# Mutating a minibinder against RNA polymerase subunit 8B

The starting design is a 67-residue minibinder set against subunit 8B of DNA-directed RNA polymerases II, IV and V from Fabaceae. Every structure and effect described here is computed, and none is measured.

Target sequence: MSEFLFDDIFKVEEVDPDGKKYDKVSRIVAKSEKCDMYMLLDLHTELYPLNKNERFLMVLSPSLVLNTKDGKVSIQEKFEYIMHGRLYNITQEGSEDENEVEVYASFGGLQMMLRGNSSHCLKFVMDQNMFLLLRKIES

Starting design: MREEEVEIINLSPEENKRARELARKYIRGEISLEDLLIALNVEIVRKDGKLLIVIIPEGYSYENQNQ

Predicted structure:
Amino acid sequence: MSEFLFDDIFKVEEVDPDGKKYDKVSRIVAKSEKCDMYMLLDLHTELYPLNKNERFLMVLSPSLVLNTKDGKVSIQEKFEYIMHGRLYNITQEGSEDENEVEVYASFGGLQMMLRGNSSHCLKFVMDQNMFLLLRKIES
Amino acid sequence: MREEEVEIINLSPEENKRARELARKYIRGEISLEDLLIALNVEIVRKDGKLLIVIIPEGYSYENQNQ
């Protein structure tokens, strides 16, 4: 049975915090609303613009097809931006009493860093291939 | 899926040719969207009833060195 590795609603805090280095790609800074995760994410924002204070659902999943009791169900139609990549690093951050982790993935060179409490990251496995799926949420 | 209008937005003639071949297979139902995404270094964007296939240029890292 396939299940999501992570999902939450994020709010964009900043776009291109170090200035724009790339015409068609932006780095966004976002914070998740339920898990309080901090994220840096590279996106092709020329075609999929995200602005400060916009909200979006993000899903990390090993598959675009879910196994259900009645067979397989595709989730791809519910999302507006989809890319495939690989988790390449998981590190523990902070002092000796911290349960904070940083998770790194690359989607064809577009980078993601996700940082927060390890309790929200239990399903991540080194070298996991996965899809990143986004959909904008209206406020 | 056969009813989606598909458009390829490309930065490389070589990658465009392979992407078009795979996109045709996807439209014909011969491969899944998973197969397409795994085989190509692309993003899928849904916009105005279209499925846009956008090729991620390997030069993303090269443009970071552009001065």
């Amino acid at each position: 049975m396939s299940e999501f590795l992570f999902d939450d609603i994020f709010k964009v805090e900043e776009v291109d915090p170090d200035g724009k280095k790339y015409d068609k790609v932006s780095r966004i800074v976002a914070k998740s609303e339920k898990c309080d995760m901090y994220m840096l994410l590279d996106l092709h924002t020329e075609l999929y613009p995200l602005n400060k204070n916009e909200r979006f659902l993000m899903v990390l999943s090993p598959s675009l097809v879910l196994n259900t009791k009645d067979g397989k169900v595709s989730i791809q139609e519910k999302f507006e931006y989809i890319m495939h990549g690989r988790l390449y690093n998981i590190t523990q951050e902070g002092s000796e009493d911290e349960n904070e982790v940083e998770v790194y993935a690359s989607f064809g060179g577009l980078q993601m860093m996700l940082r927060g409490n390890s309790s929200h990251c239990l399903k991540f496995v080194m070298d996991q291939n996965m899809f990143l799926l986004l959909r904008k949420i209206e406020s | 899926m056969r009813e989606e209008e598909v458009e390829i937005i490309n930065l490389s003639p070589e990658e465009n040719k392979r992407a078009r071949e795979l996109a045709r297979k996807y439209i014909r139902g011969e491969i899944s969207l998973e197969d397409l995404l795994i085989a190509l270094n692309v993003e899928i964007v849904r916009k105005d009833g279209k499925l846009l296939i956008v090729i991620i240029p390997e030069g993303y890292s090269y443009e970071n060195q552009n001065q």

The binder's second strand pairs with the target, Ile44 and Arg46 making backbone hydrogen bonds to target Ile82 and Glu80. Its second helix rests against target Leu64, His84 and Phe131, while a loop reaches target Tyr22 and Val25. Each design is made from, and compared with, the best so far, called the template.

## Glutamate 34 to arginine, tyrosine 60 to phenylalanine

Binder Glu34 hydrogen-bonds to target Ser63 and the backbone of Leu64 and Val65; binder Tyr60 lies against target Tyr22 and Val25. What comes of reversing a charge and removing a hydroxyl?

Prediction: Binding is predicted to weaken. Arg34 only grazes target Leu64 and Phe131, while Phe60 meets target Tyr22 and Leu110. Arginine may fit poorly on this helix, though the mutations are not separated.

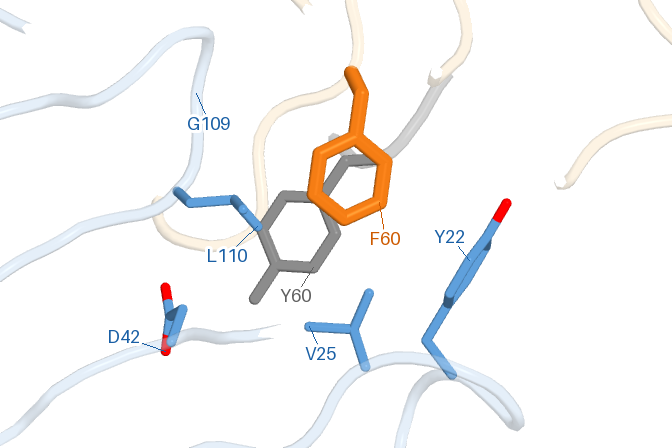
Tyrosine 60 to phenylalanine, with the old side chain gray, the new one orange, and target residues including Tyr22, Val25 and Leu110 blue. Here and below, any dashes link polar atoms that lie close in one sampled model; the text follows the consensus of the predictions, so the two can differ.

## Leucine 37 to tyrosine, glutamate 43 to tyrosine

Leu37, on the binder's second helix, touches target Phe131. Glu43, on the pairing strand, contacts target His44, Tyr81 and Met83. Is there room for two rings?

Prediction: The calculation strongly disfavors the pair and finds no reliable bound arrangement. Crowding is plausible, but there are no contacts to confirm it.

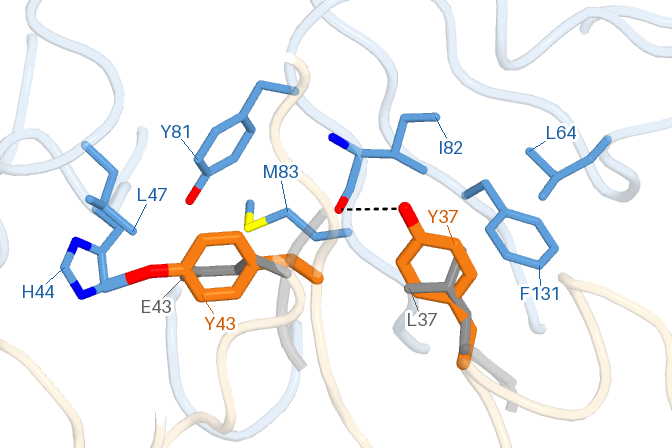
Leucine 37 and glutamate 43 to tyrosine, near target His44, Tyr81 and Phe131.

## Valine 45 to asparagine, arginine 46 to asparagine

Binder Val45 sits against target Tyr48 and Tyr81. Its neighbor Arg46 pairs with target Glu80 and hydrogen-bonds to the backbone of Gln76 and Phe79. Can short amides do these jobs?

Prediction: Predicted binding is far weaker, and the binder cannot be placed with confidence. Asparagine probably lacks both valine's nonpolar surface and arginine's reach, and it generally suits strands less well.

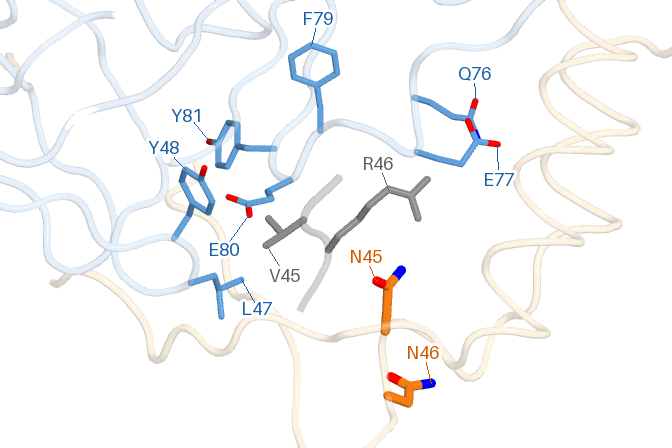
Valine 45 and arginine 46 to asparagine, laid onto the template's pose beside target Tyr48, Glu80 and Tyr81.

## Glutamate 43 to isoleucine

Binder Glu43 hydrogen-bonds to target Tyr81 while lying against His44 and Met83. How does a branched hydrocarbon compare?

Prediction: The predicted effect is positive, and this design becomes the template. Ile43 gives up the hydrogen bond, keeps those neighbors and adds target Leu110. This largely nonpolar patch seems to prefer isoleucine to a partly buried charge.

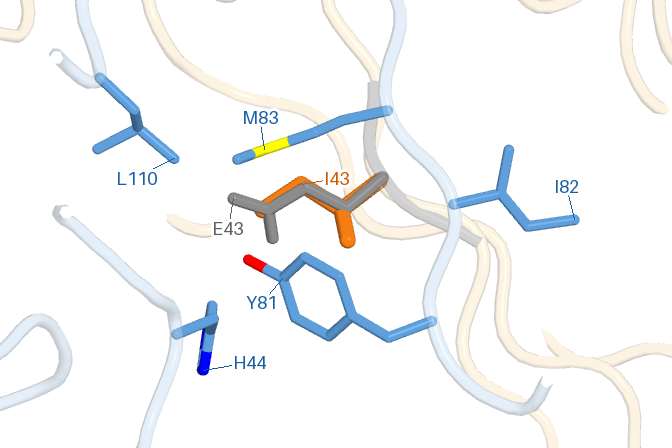
Glutamate 43 to isoleucine among target His44, Tyr81, Met83 and Leu110.

## Asparagine 10 to tyrosine, tyrosine 60 to phenylalanine

Asn10, on the binder's first strand, has no lasting target contact. Binder Tyr60 now touches target Tyr22, Val25 and Leu110. What happens when one gains a ring and the other loses its hydroxyl?

Prediction: This design is predicted to bind more tightly, and both mutations are carried forward. Tyr10 brushes target Lys24, and Phe60 rests on target Tyr22 and Gly109. New hydrogen bonds link the backbone of binder Leu11 to target Tyr22, and binder Tyr62 to the backbone of target Lys21. The gain may come through these neighbors, and neither mutation can be credited alone.

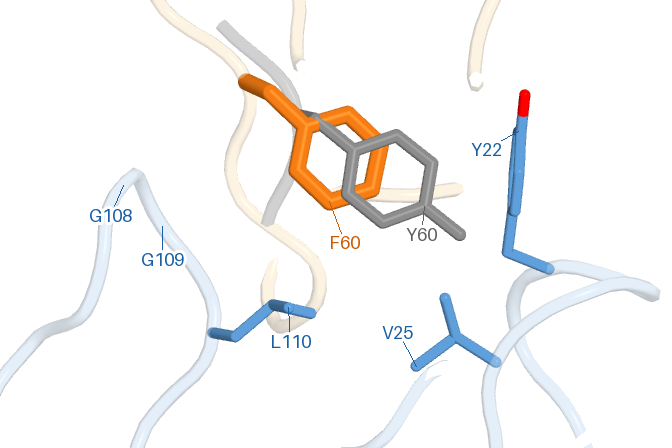
Tyrosine 60 to phenylalanine beside target Tyr22, Gly109 and Leu110.

## Isoleucine 44 to tyrosine, lysine 47 to leucine

Binder Ile44 pairs with target Ile82, and binder Lys47 hydrogen-bonds to the backbone of target Leu47. How does the strand respond to a ring and the removal of an amine?

Prediction: The predicted effect is strongly negative. Tyr44 keeps the pairing and leans on target Ile82, but the new leucine cannot replace lysine's hydrogen bond. Binder Arg46 also loses its bond to target Phe79, suggesting that the strand sits less well.

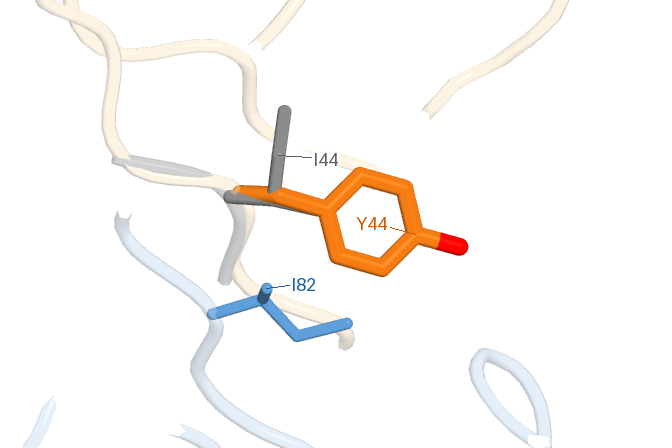
Isoleucine 44 to tyrosine opposite target Ile82.

## Asparagine 41 to aspartate, isoleucine 43 to phenylalanine

Asn41, in a binder loop, touches target Gly108, and binder Ile43 contacts target His44, Tyr81 and Leu110. What do an added charge and a larger hydrophobe bring?

Prediction: Together they are predicted to weaken binding greatly. Asp41 stays on target Gly108, whereas Phe43 trades target Leu110 for Met83. The ring may be an awkward shape for this patch, although this design does not isolate it.

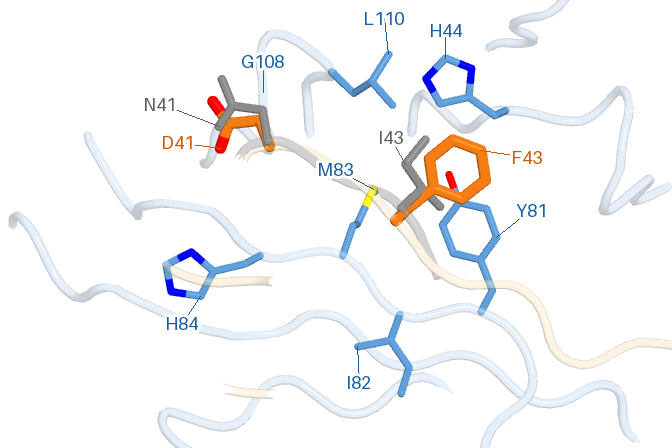
Asparagine 41 to aspartate and isoleucine 43 to phenylalanine, with target Tyr81, Met83, Gly108 and Leu110.

## Leucine 33 to lysine, isoleucine 43 to leucine

Leu33, on the binder's second helix, rests on target Gln76, while binder Ile43 meets target His44, Tyr81 and Leu110. Do a new charge and a shifted branch matter?

Prediction: The design is predicted to bind much more weakly. Lys33 hardly reaches target Gln76, and Leu43, like phenylalanine, exchanges target Leu110 for Met83. Branching close to the backbone may matter at 43, but lysine could also explain the loss.

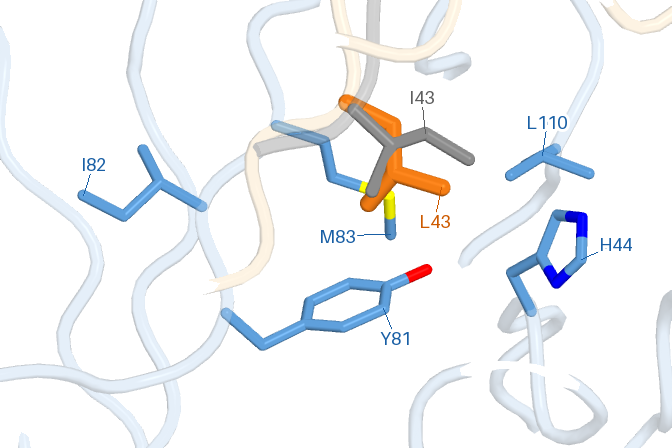
Isoleucine 43 to leucine among target His44, Tyr81, Met83 and Leu110.

## Serine 12 to threonine, leucine 52 to tyrosine

Ser12, in a binder loop, skims target Tyr22. Leu52, on the binder's third strand, touches target Leu47. What follows from enlarging both?

Prediction: Predicted binding is stronger, so both mutations join the template. Each keeps its partner, while binder Leu37, Val45 and Val54 gain contacts with target His84, Leu47 and His44, respectively. The interface may settle more snugly, with each mutation's share unknown.

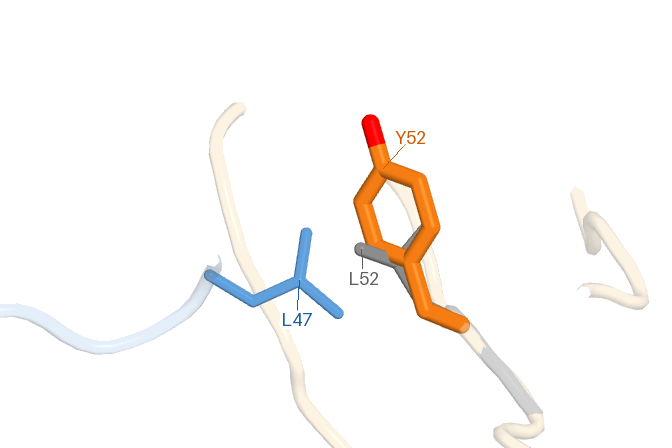
Leucine 52 to tyrosine beside target Leu47.

## Leucine 33 to glutamine, glutamate 34 to leucine

Binder Leu33 contacts target Gln76, and binder Glu34 now simply lies against target Leu64 and Phe131. Can nonpolar and polar character swap places on the helix?

Prediction: The swap is heavily disfavored by the calculation. Leu34 keeps the same partners, but Gln33 only brushes target Gln76 and Ile82, and binder Leu37 loses target Met83 and His84. Either mutation may unsettle the helix.

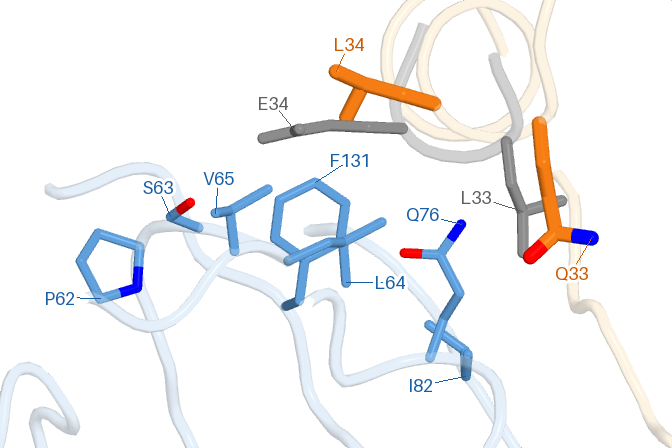
Leucine 33 to glutamine and glutamate 34 to leucine, near target Leu64, Gln76 and Phe131.

## Isoleucine 43 to tyrosine, valine 54 to tryptophan

From separate strands, binder Ile43 and Val54 both touch target His44, with Ile43 also reaching target Tyr81 and Leu110. How do large aromatics fare here?

Prediction: Binding is predicted to be far weaker, and no dependable complex emerges. Two bulky rings probably overfill the space around target His44.

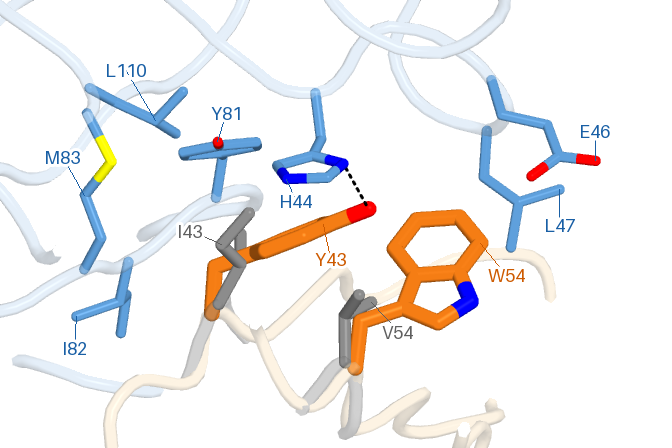
Isoleucine 43 to tyrosine and valine 54 to tryptophan, around target His44, Leu47 and Tyr81.

## Isoleucine 44 to valine

Binder Ile44 holds target Ile82 through its backbone. What does trimming one carbon do?

Prediction: Predicted binding is about the same, and the template stays. Val44 preserves the backbone bond, presumably because valine suits a strand much as isoleucine does.

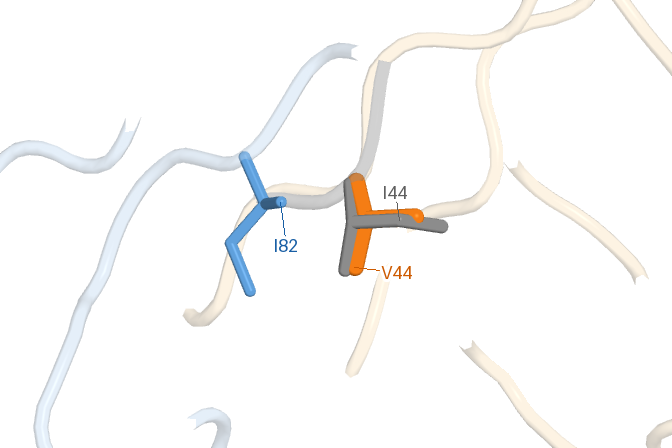
Isoleucine 44 to valine opposite target Ile82.

## Tyrosine 26 to arginine, asparagine 41 to aspartate

Tyr26, on the binder's first helix, makes no consistent target contact, and binder Asn41 touches target Gly108. What if both become charged?

Prediction: The predicted effect is roughly neutral, and neither is kept. Arg26 stays clear of the target, and Asp41 retains its contact. This tolerance points to phenylalanine 43 as the likelier problem in the earlier design containing Asp41.

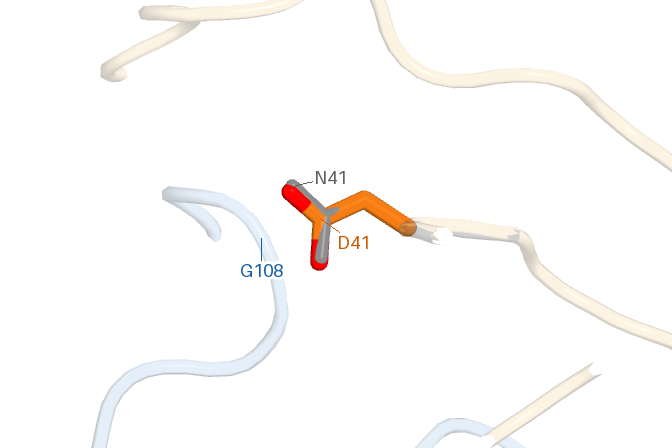
Asparagine 41 to aspartate beside target Gly108.

## Phenylalanine 60 to tryptophan

In the template, binder Phe60 rests on target Gly109. Does a broader ring change matters?

Prediction: The calculation has no clear preference, so Phe60 remains. Trp60 adds target Val25 and Leu110, but binder Glu63 loses its backbone hydrogen bond to target Lys21. The gain and loss may cancel.

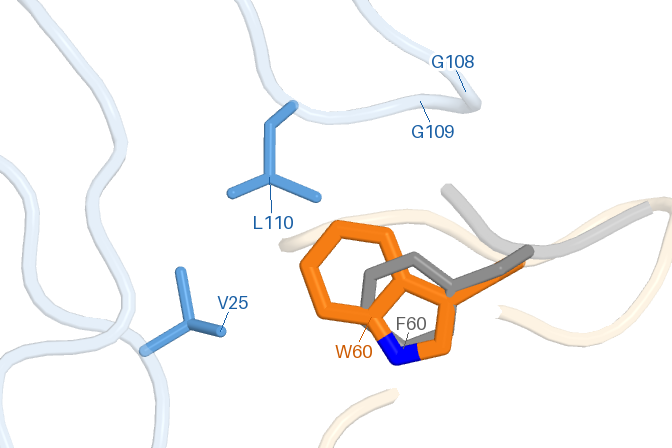
Phenylalanine 60 to tryptophan near target Val25, Gly109 and Leu110.

## Leucine 11 to histidine

Leu11, in a binder loop, lies against target Tyr22 and His44, and its backbone hydrogen-bonds to that tyrosine. Can a polar ring take its place?

Prediction: This single mutation is predicted to weaken binding sharply. His11 shifts both its packing and its backbone bond to target Lys24, and binder Val54 loses target His44. Leucine appears to bridge the two target rings in a way histidine does not.

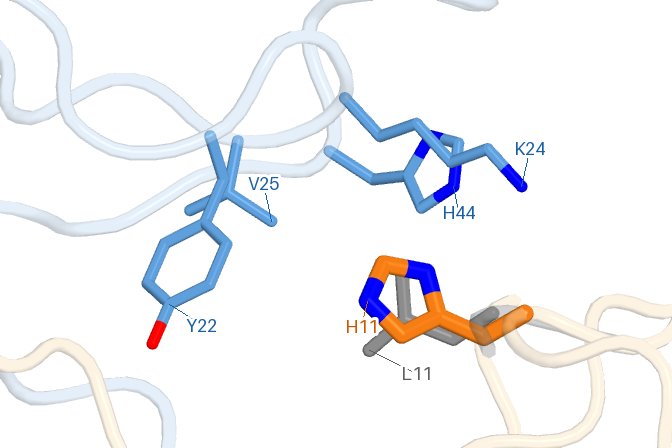
Leucine 11 to histidine among target Tyr22, Lys24 and His44.

## Glutamate 34 to glycine

Binder Glu34 lies along target Leu64 and Phe131. What happens without its side chain?

Prediction: Predicted binding hardly changes, and the template is retained. Gly34 makes only glancing contact with target Leu64, Gln76 and Phe131. Glutamate seems to contribute little, so the earlier losses involving this position more likely reflect the incoming residues or their companion mutations.

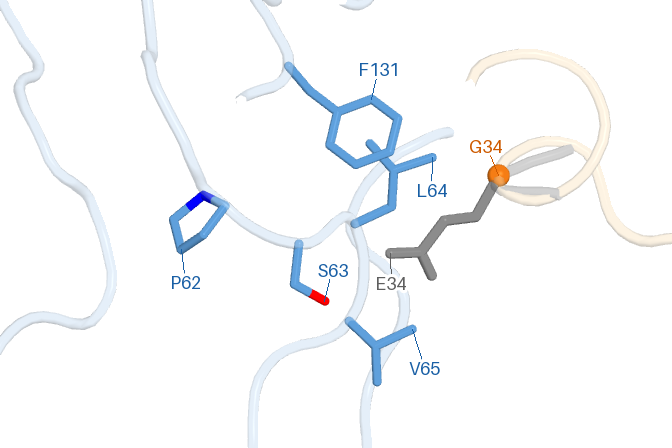
Glutamate 34 to glycine near target Ser63, Leu64 and Phe131.

## Leucine 37 to phenylalanine

Binder Leu37 nestles among target Ile82, Met83, His84 and Phe131. How does a nonpolar ring compare?

Prediction: The calculation rates the two about equally, and Leu37 stays. Phe37 keeps those partners and adds target Leu64, but binder Ile38 loses target His84 and Phe131. The ring seems merely to redistribute the helix's packing.

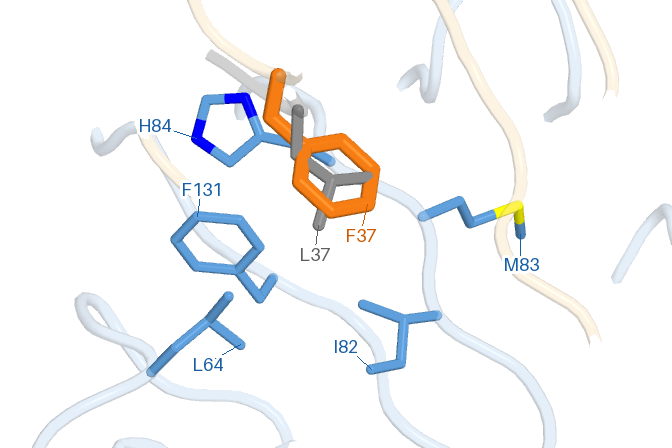
Leucine 37 to phenylalanine among target Leu64, Ile82, His84 and Phe131.

## The final design and what the target wants

The best design combines glutamate 43 to isoleucine, asparagine 10 to tyrosine, tyrosine 60 to phenylalanine, serine 12 to threonine and leucine 52 to tyrosine. It is predicted to bind far more tightly than the start, with a confidently modelled interface.

Final design: MREEEVEIIYLTPEENKRARELARKYIRGEISLEDLLIALNVIIVRKDGKLYIVIIPEGFSYENQNQ

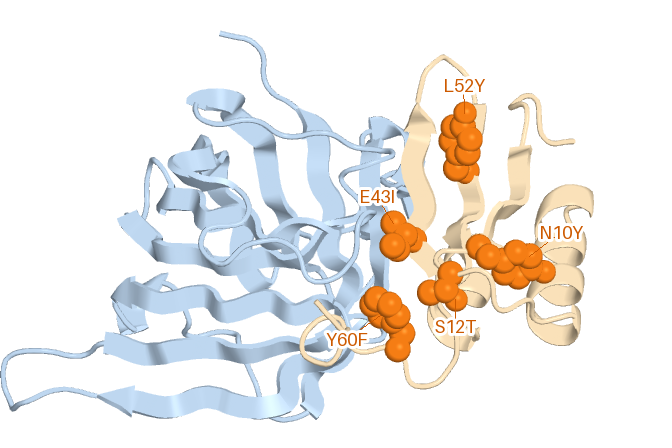
The whole final complex, with the target pale blue, the binder pale orange and the mutated side chains as orange spheres.

The predictions favor a binder strand paired with target Glu80 and Ile82. It carries isoleucine at 43 against target His44, Tyr81 and Leu110, isoleucine or valine at 44, valine at 45, and the long hydrogen-bond donors Arg46 and Lys47 reaching the target backbone.

Around that strand, they favor binder Leu11 against target Tyr22 and His44, Leu33 beside target Gln76, and leucine or phenylalanine at 37 against target Phe131. Binder Tyr52, on target Leu47, is favored together with Thr12, as is Phe60 with Tyr10. Binder Tyr62 and Glu63 hold the region around target Lys21, the glutamate through salt bridges to target Lys21 and Arg27. Binder positions 26, 34, 41 and 60 allow some variation.

The calculation most clearly disfavors histidine at binder position 11. On the evidence of paired mutations, it also argues against aromatics or leucine at 43, polar residues at 33, asparagines at 45 and 46, and tyrosine at 44 combined with leucine at 47.